# Fitting a nanobody to a thymidine kinase

The starting design is a 122-residue nanobody that rests against a largely helical face of its target, thymidine kinase from Flavobacteriales.

Target sequence: MVYILTGDIQTGKSYALNAWLKNKSNVVGLLSLCNTDGTRNFTDIRNKQTFSMHANDKDTEEQKIYVGRFIFSKLAFEMANSIIQFEVHQTDYTYLIVDELGKLELKQSGLYVSTRKLATKFEGETNTHLILVVRSALLDQVIEHYNLKPHKILHKADLKLL

Starting nanobody: QVQLVESGGGSVQAGGSLRLSCAASGSSIDLYYVGWYRQAPGKQRELVAAIIGGGGTFYADFVKGRFTISRDNAKNTVYLQMNSLKPEDTAVYYCKAGEDFFVSGEPDGEYWGQGTQVTVSS

Backbone model:
Amino acid sequence: MVYILTGDIQTGKSYALNAWLKNKSNVVGLLSLCNTDGTRNFTDIRNKQTFSMHANDKDTEEQKIYVGRFIFSKLAFEMANSIIQFEVHQTDYTYLIVDELGKLELKQSGLYVSTRKLATKFEGETNTHLILVVRSALLDQVIEHYNLKPHKILHKADLKLL
Amino acid sequence: QVQLVESGGGSVQAGGSLRLSCAASGSSIDLYYVGWYRQAPGKQRELVAAIIGGGGTFYADFVKGRFTISRDNAKNTVYLQMNSLKPEDTAVYYCKAGEDFFVSGEPDGEYWGQGTQVTVSS
């Protein structure tokens, strides 16, 4: 089954996901969380490993991704894509989470390489599920861009039903 | 269609080393997921290590630091270097190759080798 977890940026979707995951052992994938200083990290759910999304001073222009005022690391996104690509070949989970699909993916950048056809693996599945996290402002664009067919819309309050 | 042949298994004493090879034929696997799995008698098959098309590597907790997975695209072959072997590493080791999920259908894009026996004596 393909689920889309949606809401606006200030609803705390990623923190709701992190809280929901606290005692689960059947969930894998990728979270994107904001630190108290405004910086952003990716988290590998299976391995509980966290790494910065941001470019550093040693990165070249070819190693940077610009999103509004943010300067992200291509290497960080390569690692994030690798995590998703690895998990798609595993069978020891019930939920695969991708947090978040946004403007980069609508431009076929960011997580797009690992996610472009990801939903097709889960559309016919009854025991294994994909959760795509998408801001409400981009929901219709992401559905069209990814050609998402059978899907179910969730809000953070619906996570308790999973 | 891809065919996989594992080699490099055998018997070794604890603390020894082996290098397993997964040679592919039929098509290039340079962009494929390739995973090494093992199965001991009476146990379920479990992931040991994996390498993806971009070169990222993944290891099970029980083998991290002792084993190294690598890829030689020119030889269409993936290796598992196994160091500091323990009796509990005794199993049949299998190579699995899968196409990138965005270019192939599941499960028709999965290929398994026949397996190679690894035996570690105390």
């Amino acid at each position: 089954m393909v689920y889309i977890l949606t809401g606006d940026i200030q609803t705390g979707k990623s923190y709701a996901l992190n809280a929901w995951l606290k005692n689960k052992s059947n969930v894998v994938g990728l979270l994107s969380l904001c630190n108290t200083d405004g910086t952003r990290n990716f988290t590998d759910i299976r391995n509980k490993q966290t790494f910065s999304m941001h470019a550093n001073d040693k990165d070249t222009e070819e190693q940077k991704i610009y999103v509004g005022r943010f300067i992200f690391s291509k290497l960080a996104f390569e690692m994030a894509n690798s995590i998703i690509q690895f998990e798609v070949h595993q069978t020891d989970y019930t939920y695969l989470i991708v947090d978040e699909l946004g403007k980069l993916e609508l431009k076929q950048s960011g997580l797009y390489v690992s996610t472009r056809k990801l939903a097709t693996k889960f559309e016919g599945e009854t025991n294994t599920h994909l959760i795509l996290v998408v801001r409400s402002a981009l929901l219709d664009q992401v559905i069209e861009h990814y050609n998402l067919k059978p899907h179910k819309i969730l809000h953070k309050a619906d996570l308790k039903l999973l | 269609q891809v065919q996989l042949v594992e080699s490099g298994g055998g018997s070794v004493q604890a603390g020894g080393s082996l290098r397993l090879s997964c040679a592919a034929s039929g098509s290039s696997i340079d962009l494929y997921y390739v995973g090494w799995y093992r199965q001991a008698p009476g146990k379920q098959r479990e992931l040991v290590a994996a390498i993806i098309g971009g070169g990222g590597t993944f290891y099970a907790d029980f083998v991290k630091g002792r084993f190294t997975i690598s890829r030689d695209n020119a030889k269409n072959t993936v290796y598992l270097q196994m160091n500091s072997l323990k009796p509990e590493d005794t199993a049949v080791y299998y190579c699995k190759a899968g196409e990138d999920f965005f270019v192939s259908g599941e499960p028709d894009g999965e290929y398994w080798g026949q397996g190679t026996q690894v035996t570690v004596s105390s």

The nanobody's Tyr33, Leu47, Ala50, Ile52 and Phe58 gather around target Phe86. Tyr33 also hydrogen-bonds to target Gln90, while Phe101 and Phe102, in the CDR3 loop, lean on target Lys117. Numbering is sequential along each chain and follows no antibody scheme.

All structures and binding effects here are computed, not measured in a laboratory. Each mutant is built from and compared with the baseline, the best design so far.

## 1. What does Y33H/D100Y/F101I/F102A do?

Result: It is predicted to be highly damaging, and no reliable pose emerges. The nanobody gives up the tyrosine beside target Phe86 and both CDR3 rings against target Lys117. Lost aromatic surface may be responsible, though no single mutation can be blamed.

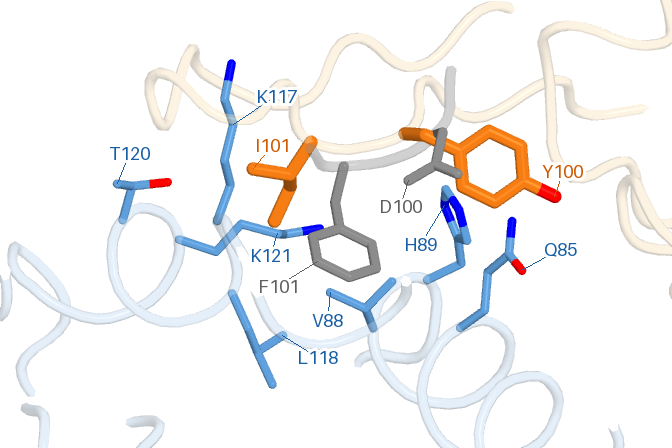
F101I and D100Y near target Gln85, Lys117 and Lys121, with old side chains gray, new ones orange and target residues blue. The close-ups each come from a single predicted structure, whose polar contacts are dashed; the text counts only contacts that most of the models share.

## 2. How does I52L/G56I/F58Y/D108Y fare?

Result: This mutant is expected to enhance affinity and becomes the baseline. In CDR2, Tyr58 keeps a ring against target Phe86 and, now carrying a hydroxyl, hydrogen-bonds to the side chain and backbone of target Ser82. Leu52 stays against both residues, while Ile56 grazes the serine.

In CDR3, Tyr108 reaches target Lys121, which the nanobody's Phe101 releases. Framework Tyr37 also gains a hydrogen bond to the backbone of target His89. Any of these changes could contribute.

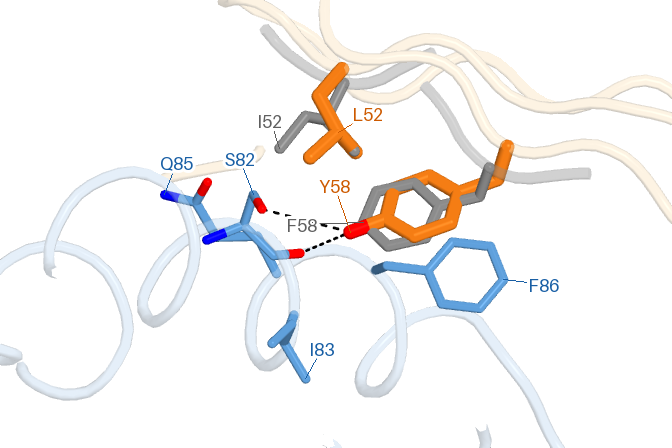
F58Y and I52L beside target Ser82, Ile83, Gln85 and Phe86.

## 3. What comes of Y32N/Y33V/Y58F/F102Y?

Result: The combination is computed to be strongly unfavorable, leaving the nanobody's placement uncertain. Val33 and Phe58 lack the hydroxyls of the tyrosines that hydrogen-bond to target Gln90 and Ser82, so both CDR1 and CDR2 may lose their grip.

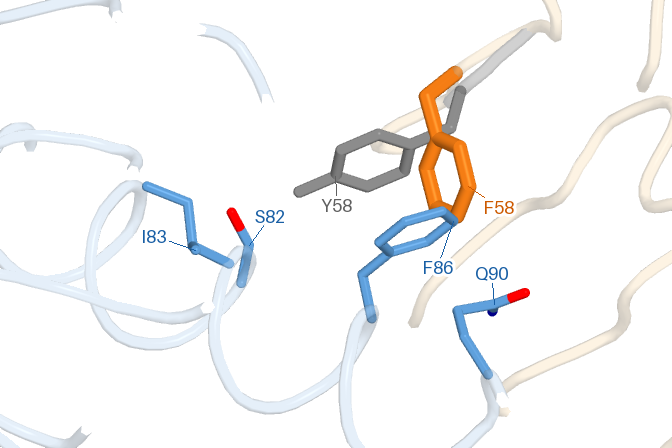
Y58F with target Ser82, Ile83, Phe86 and Gln90.

## 4. What about L52I/S104W?

Result: This mutant is expected to be a weaker binder. Ile52 adds contact with target Ile83, but Trp104 finds no steady partner where serine brushed target Arg116 and Lys117. The nanobody shifts and loses hydrogen bonds to target Gln90 and the backbones of Ser82 and His89, which may outweigh its new hydrophobic contacts.

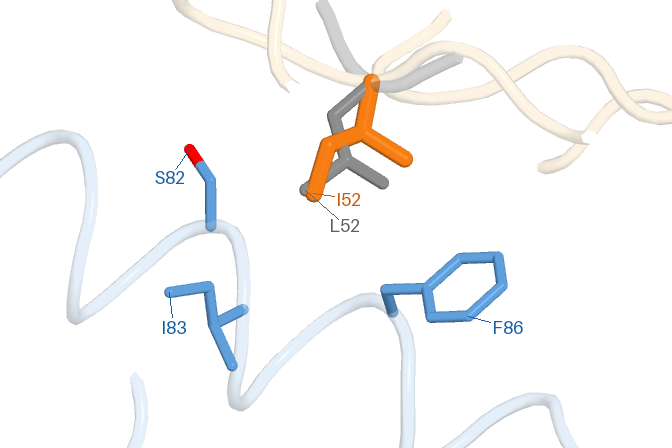
L52I next to target Ser82, Ile83 and Phe86.

## 5. How does Y33F/L52S/F102Y/E106Y compare?

Result: It is predicted to be severely deleterious, with no dependable pose. The nanobody's Phe33 keeps a ring but cannot make tyrosine's hydrogen bond to target Gln90. Small, polar Ser52 probably also covers target Phe86 less well than leucine does.

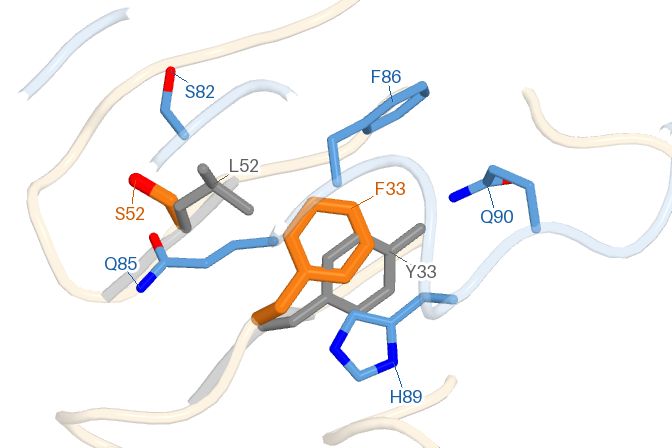
Y33F and L52S near target Ser82, Phe86 and Gln90.

## 6. What happens with I56L/Y58Q/V103E/Y108E?

Result: These mutations are expected to reduce affinity sharply, and the pose becomes unclear. Flexible polar side chains replace the nanobody's Tyr58 and Tyr108, plausibly sacrificing the broad surfaces that lie against target Phe86 and Lys121.

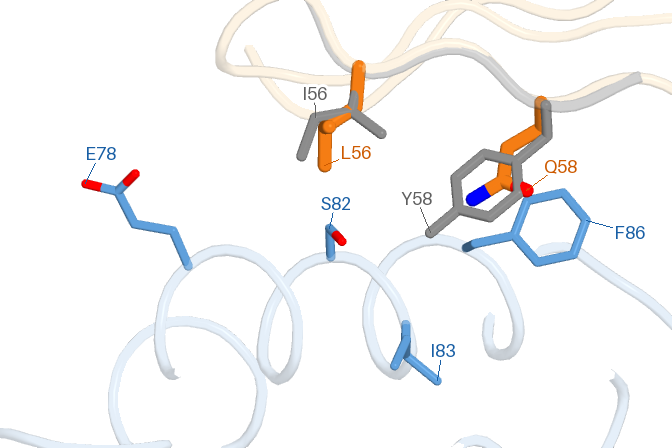
Y58Q and I56L with target Glu78, Ser82, Ile83 and Phe86.

## 7. Where does L52K/Y58R/G98Y/F102Y lead?

Result: The change is computed to be very unfavorable. With no trustworthy pose, the reason is an inference: Lys52 and Arg58 bring positive charge to the part of CDR2 that covers target Phe86, and charges are costly to bury.

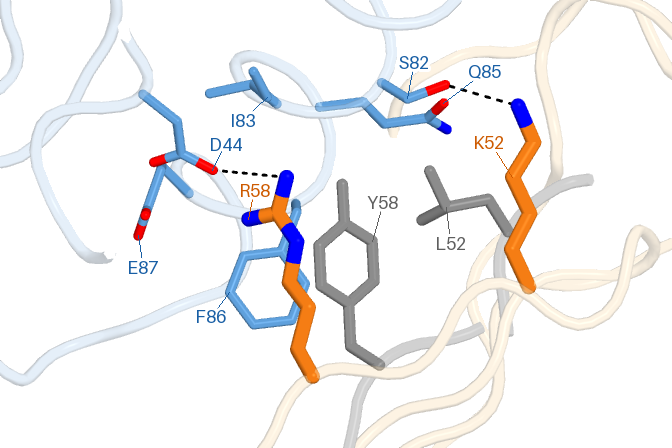
Y58R and L52K near target Asp44, Ser82, Phe86 and Glu87.

## 8. What is the effect of Y33L/F101W?

Result: The pair is predicted to be very damaging, and the complex is poorly defined. Leu33 cannot reproduce tyrosine's hydrogen bond to target Gln90. Trp101 adds bulk where phenylalanine only skims target Val113, and may be hard to accommodate.

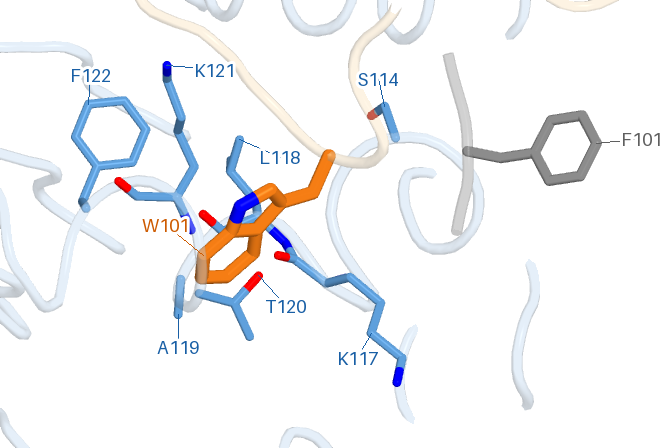
F101W alongside target Lys117, Leu118 and Lys121.

## 9. How does Y33I/F102Y/V103S turn out?

Result: It is computed to be unfavorable. In a shifted pose, Ile33 lies against target Ser82, Gln85 and Phe86, abandoning tyrosine's partners, His89 and Gln90. Tyr102 meets target Val113, while Ser103 has no lasting contact. The nanobody's Tyr37 and Tyr58 also lose hydrogen bonds, a cost the new packing apparently fails to cover.

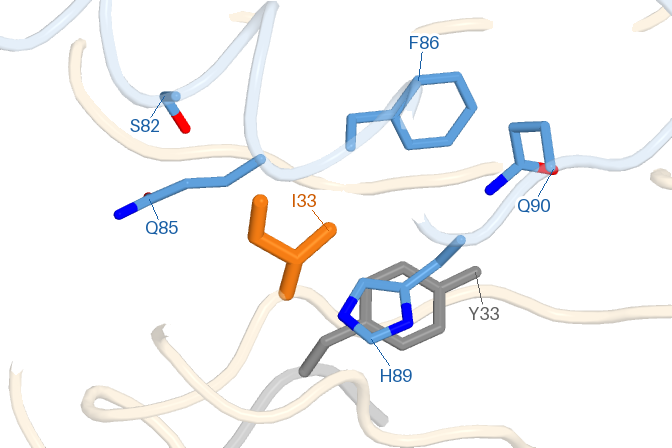
Y33I among target Ser82, Gln85, Phe86, His89 and Gln90.

## 10. What does I29T/G98T/D100Y change?

Result: The mutant is expected to be a much weaker binder, and it cannot be placed reliably. In the baseline, Ile29 and Asp100 have no steady partners and Gly98 just brushes target His89, so contacts explain little. Perhaps CDR3 needs glycine's small size or flexibility.

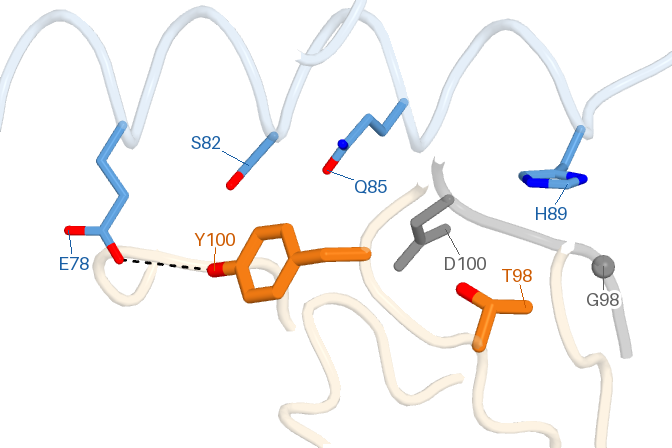
D100Y and G98T near target Glu78, Ser82, Gln85 and His89.

## 11. What follows from Y33M/E99D/F102I?

Result: This set is predicted to be strongly deleterious, with no settled pose. Met33 lacks the ring and hydroxyl that suit target His89 and Gln90. Asp99 shortens a side chain near that histidine, and Ile102 might disturb CDR3's backbone hydrogen bond to target Arg116.

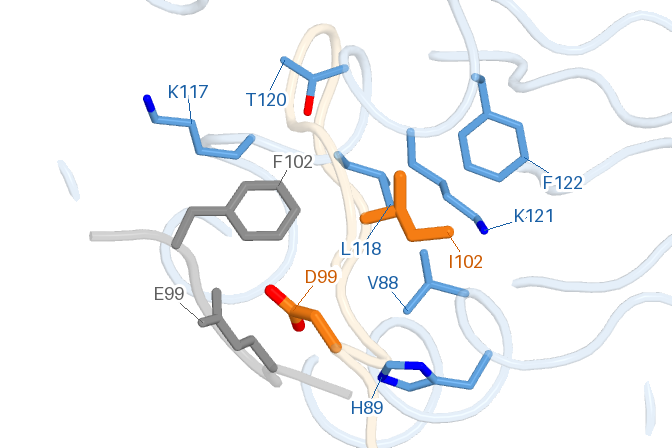
F102I and E99D with target His89, Lys117 and Lys121.

## 12. How does Y33N/F102E/Y108N perform?

Result: It is expected to reduce affinity greatly, and no convincing pose appears. Each mutation trades an aromatic ring for a smaller polar group, probably weakening the packing against target His89 and Lys121.

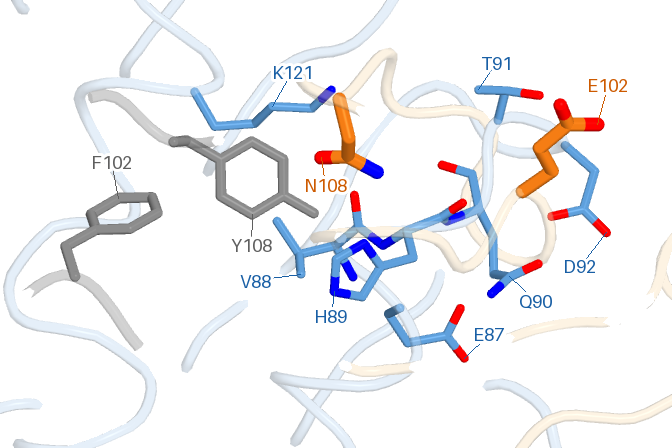
F102E and Y108N near target His89, Asp92 and Lys121.

## 13. What happens with G54T/D100Y/F102Y?

Result: This mutant is predicted to be highly advantageous and becomes the baseline. Previously idle nanobody positions join the interface. In CDR2, Thr54 touches target Met79 and hydrogen-bonds to Ser82, fitting work for a side chain with both a methyl and a hydroxyl. In CDR3, Tyr100 lies along target Ser82 and Gln85, while Tyr102 trades a backbone hydrogen bond to target Arg116 for contact with Val113.

The pose moves too. Ile56 settles against target Met79 and Ile83, Tyr58 switches its hydrogen bonding from target Ser82 to Asp44, and Tyr37 releases the backbone of target His89. Fuller coverage of the helix may explain the gain, but the mutations share the credit.

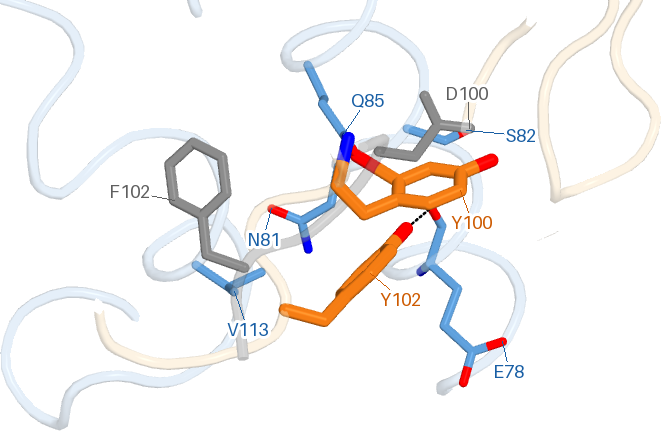
F102Y and D100Y beside target Ser82, Gln85 and Val113.

## 14. What about Y33G/E110R?

Result: The pair is computed to be highly unfavorable, leaving the pose unresolved. Gly33 removes the side chain spanning target Phe86, His89 and Gln90. Arg110 reverses the charge of a CDR3 glutamate that hydrogen-bonds to that histidine. Either could be costly.

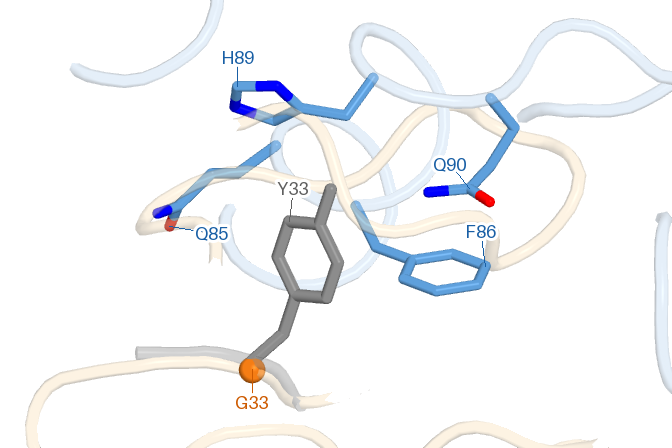
Y33G facing target Gln85, Phe86, His89 and Gln90.

## 15. What does L52F/F101L do?

Result: The exchange is predicted to be severely damaging, with no credible pose. Both positions stay hydrophobic, which points toward shape. Phe52 may crowd target Ser82 and Phe86, while Leu101 may fail to bridge target Gln85 and Val113 as phenylalanine does.

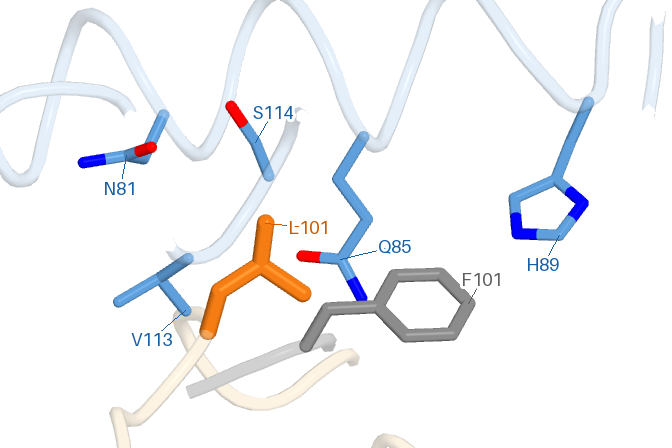
F101L near target Gln85, His89 and Val113.

## 16. How does Y33N/L52Y/Y58P/Y100W fare?

Result: It is expected to be a far weaker binder, of uncertain orientation. The nanobody loses Tyr33 and Tyr58 from around target Phe86, and with Tyr58 goes its reach to target Asp44, Arg46 and Asn47. Proline may also distort CDR2, while the larger Tyr52 and Trp100 could crowd the target helix.

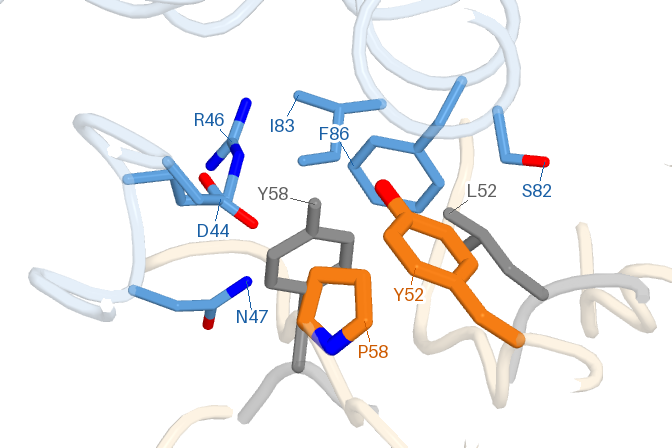
L52Y and Y58P with target Asp44, Arg46, Asn47 and Phe86.

## 17. What comes of G53N/E110D?

Result: The pair is predicted to be beneficial and joins the baseline. Asn53 lightly touches target Ser82, where glycine had no steady contact. The shorter Asp110 stays near target His89 but loses glutamate's hydrogen bond. Elsewhere, Tyr102 gains contact with target Lys117. These changes do not clearly explain the improvement.

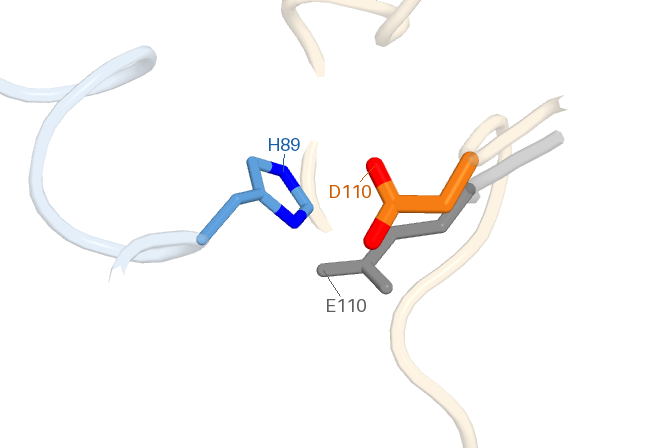
E110D beside target His89.

## 18. How does Y33A/Y100R compare?

Result: It is predicted to be strongly deleterious, with no reliable pose, so the baseline stands. Ala33 is probably too small to cover target Phe86 and His89. Arg100 puts a flexible, charged chain where a flat ring rests on target Ser82 and Gln85.

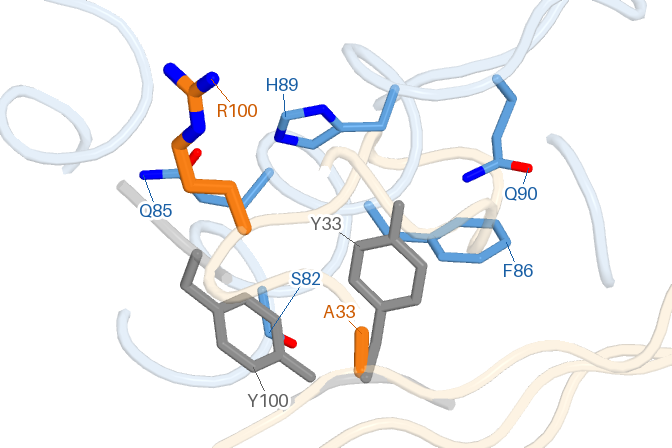
Y100R and Y33A near target Ser82, Gln85, Phe86 and His89.

## The resulting design

Mutant 17 is the best overall, combining I52L/G56I/F58Y/D108Y, G54T/D100Y/F102Y and G53N/E110D. It is expected to be a much stronger binder than the starting nanobody, and its interface is modelled with confidence.

Final sequence: QVQLVESGGGSVQAGGSLRLSCAASGSSIDLYYVGWYRQAPGKQRELVAAILNTGITYYADFVKGRFTISRDNAKNTVYLQMNSLKPEDTAVYYCKAGEYFYVSGEPYGDYWGQGTQVTVSS

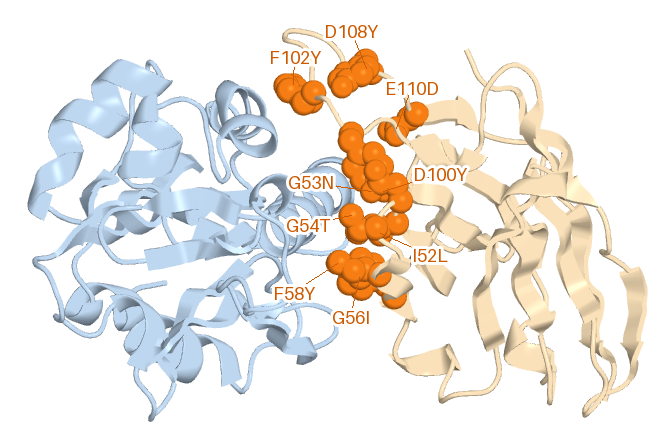
The final complex, with the target pale blue, the nanobody pale orange and side chains that differ from the start as orange spheres.

## What this target wants

The predictions favor a close-fitting, uncharged surface around target Phe86, formed by the nanobody's Tyr33, Ala50, Leu52 and Tyr58. Tyrosine seems to suit this site because it packs while reaching polar neighbors, here target Gln90 and Asp44. Framework Tyr37 also hydrogen-bonds to that glutamine. Every mutant replacing Tyr33 is predicted to fare worse, although none changes it alone.

Along the helix, the favored design offers small, polar Thr54 to target Ser82, hydrophobic Ile56 to target Met79 and Ile83, and aromatic Tyr100 to target Ser82 and Gln85. The rings of its Phe101 and Tyr102 extend the interface to target Val113 and Lys117. Context matters, since D100Y and F102Y also appear in unfavorable mutants.

The predictions argue against combinations that remove the tyrosines at nanobody positions 33 and 58, put charge or extra bulk at 52, or enlarge Gly98. They favor keeping the core around target Phe86 and adding contacts at its edges.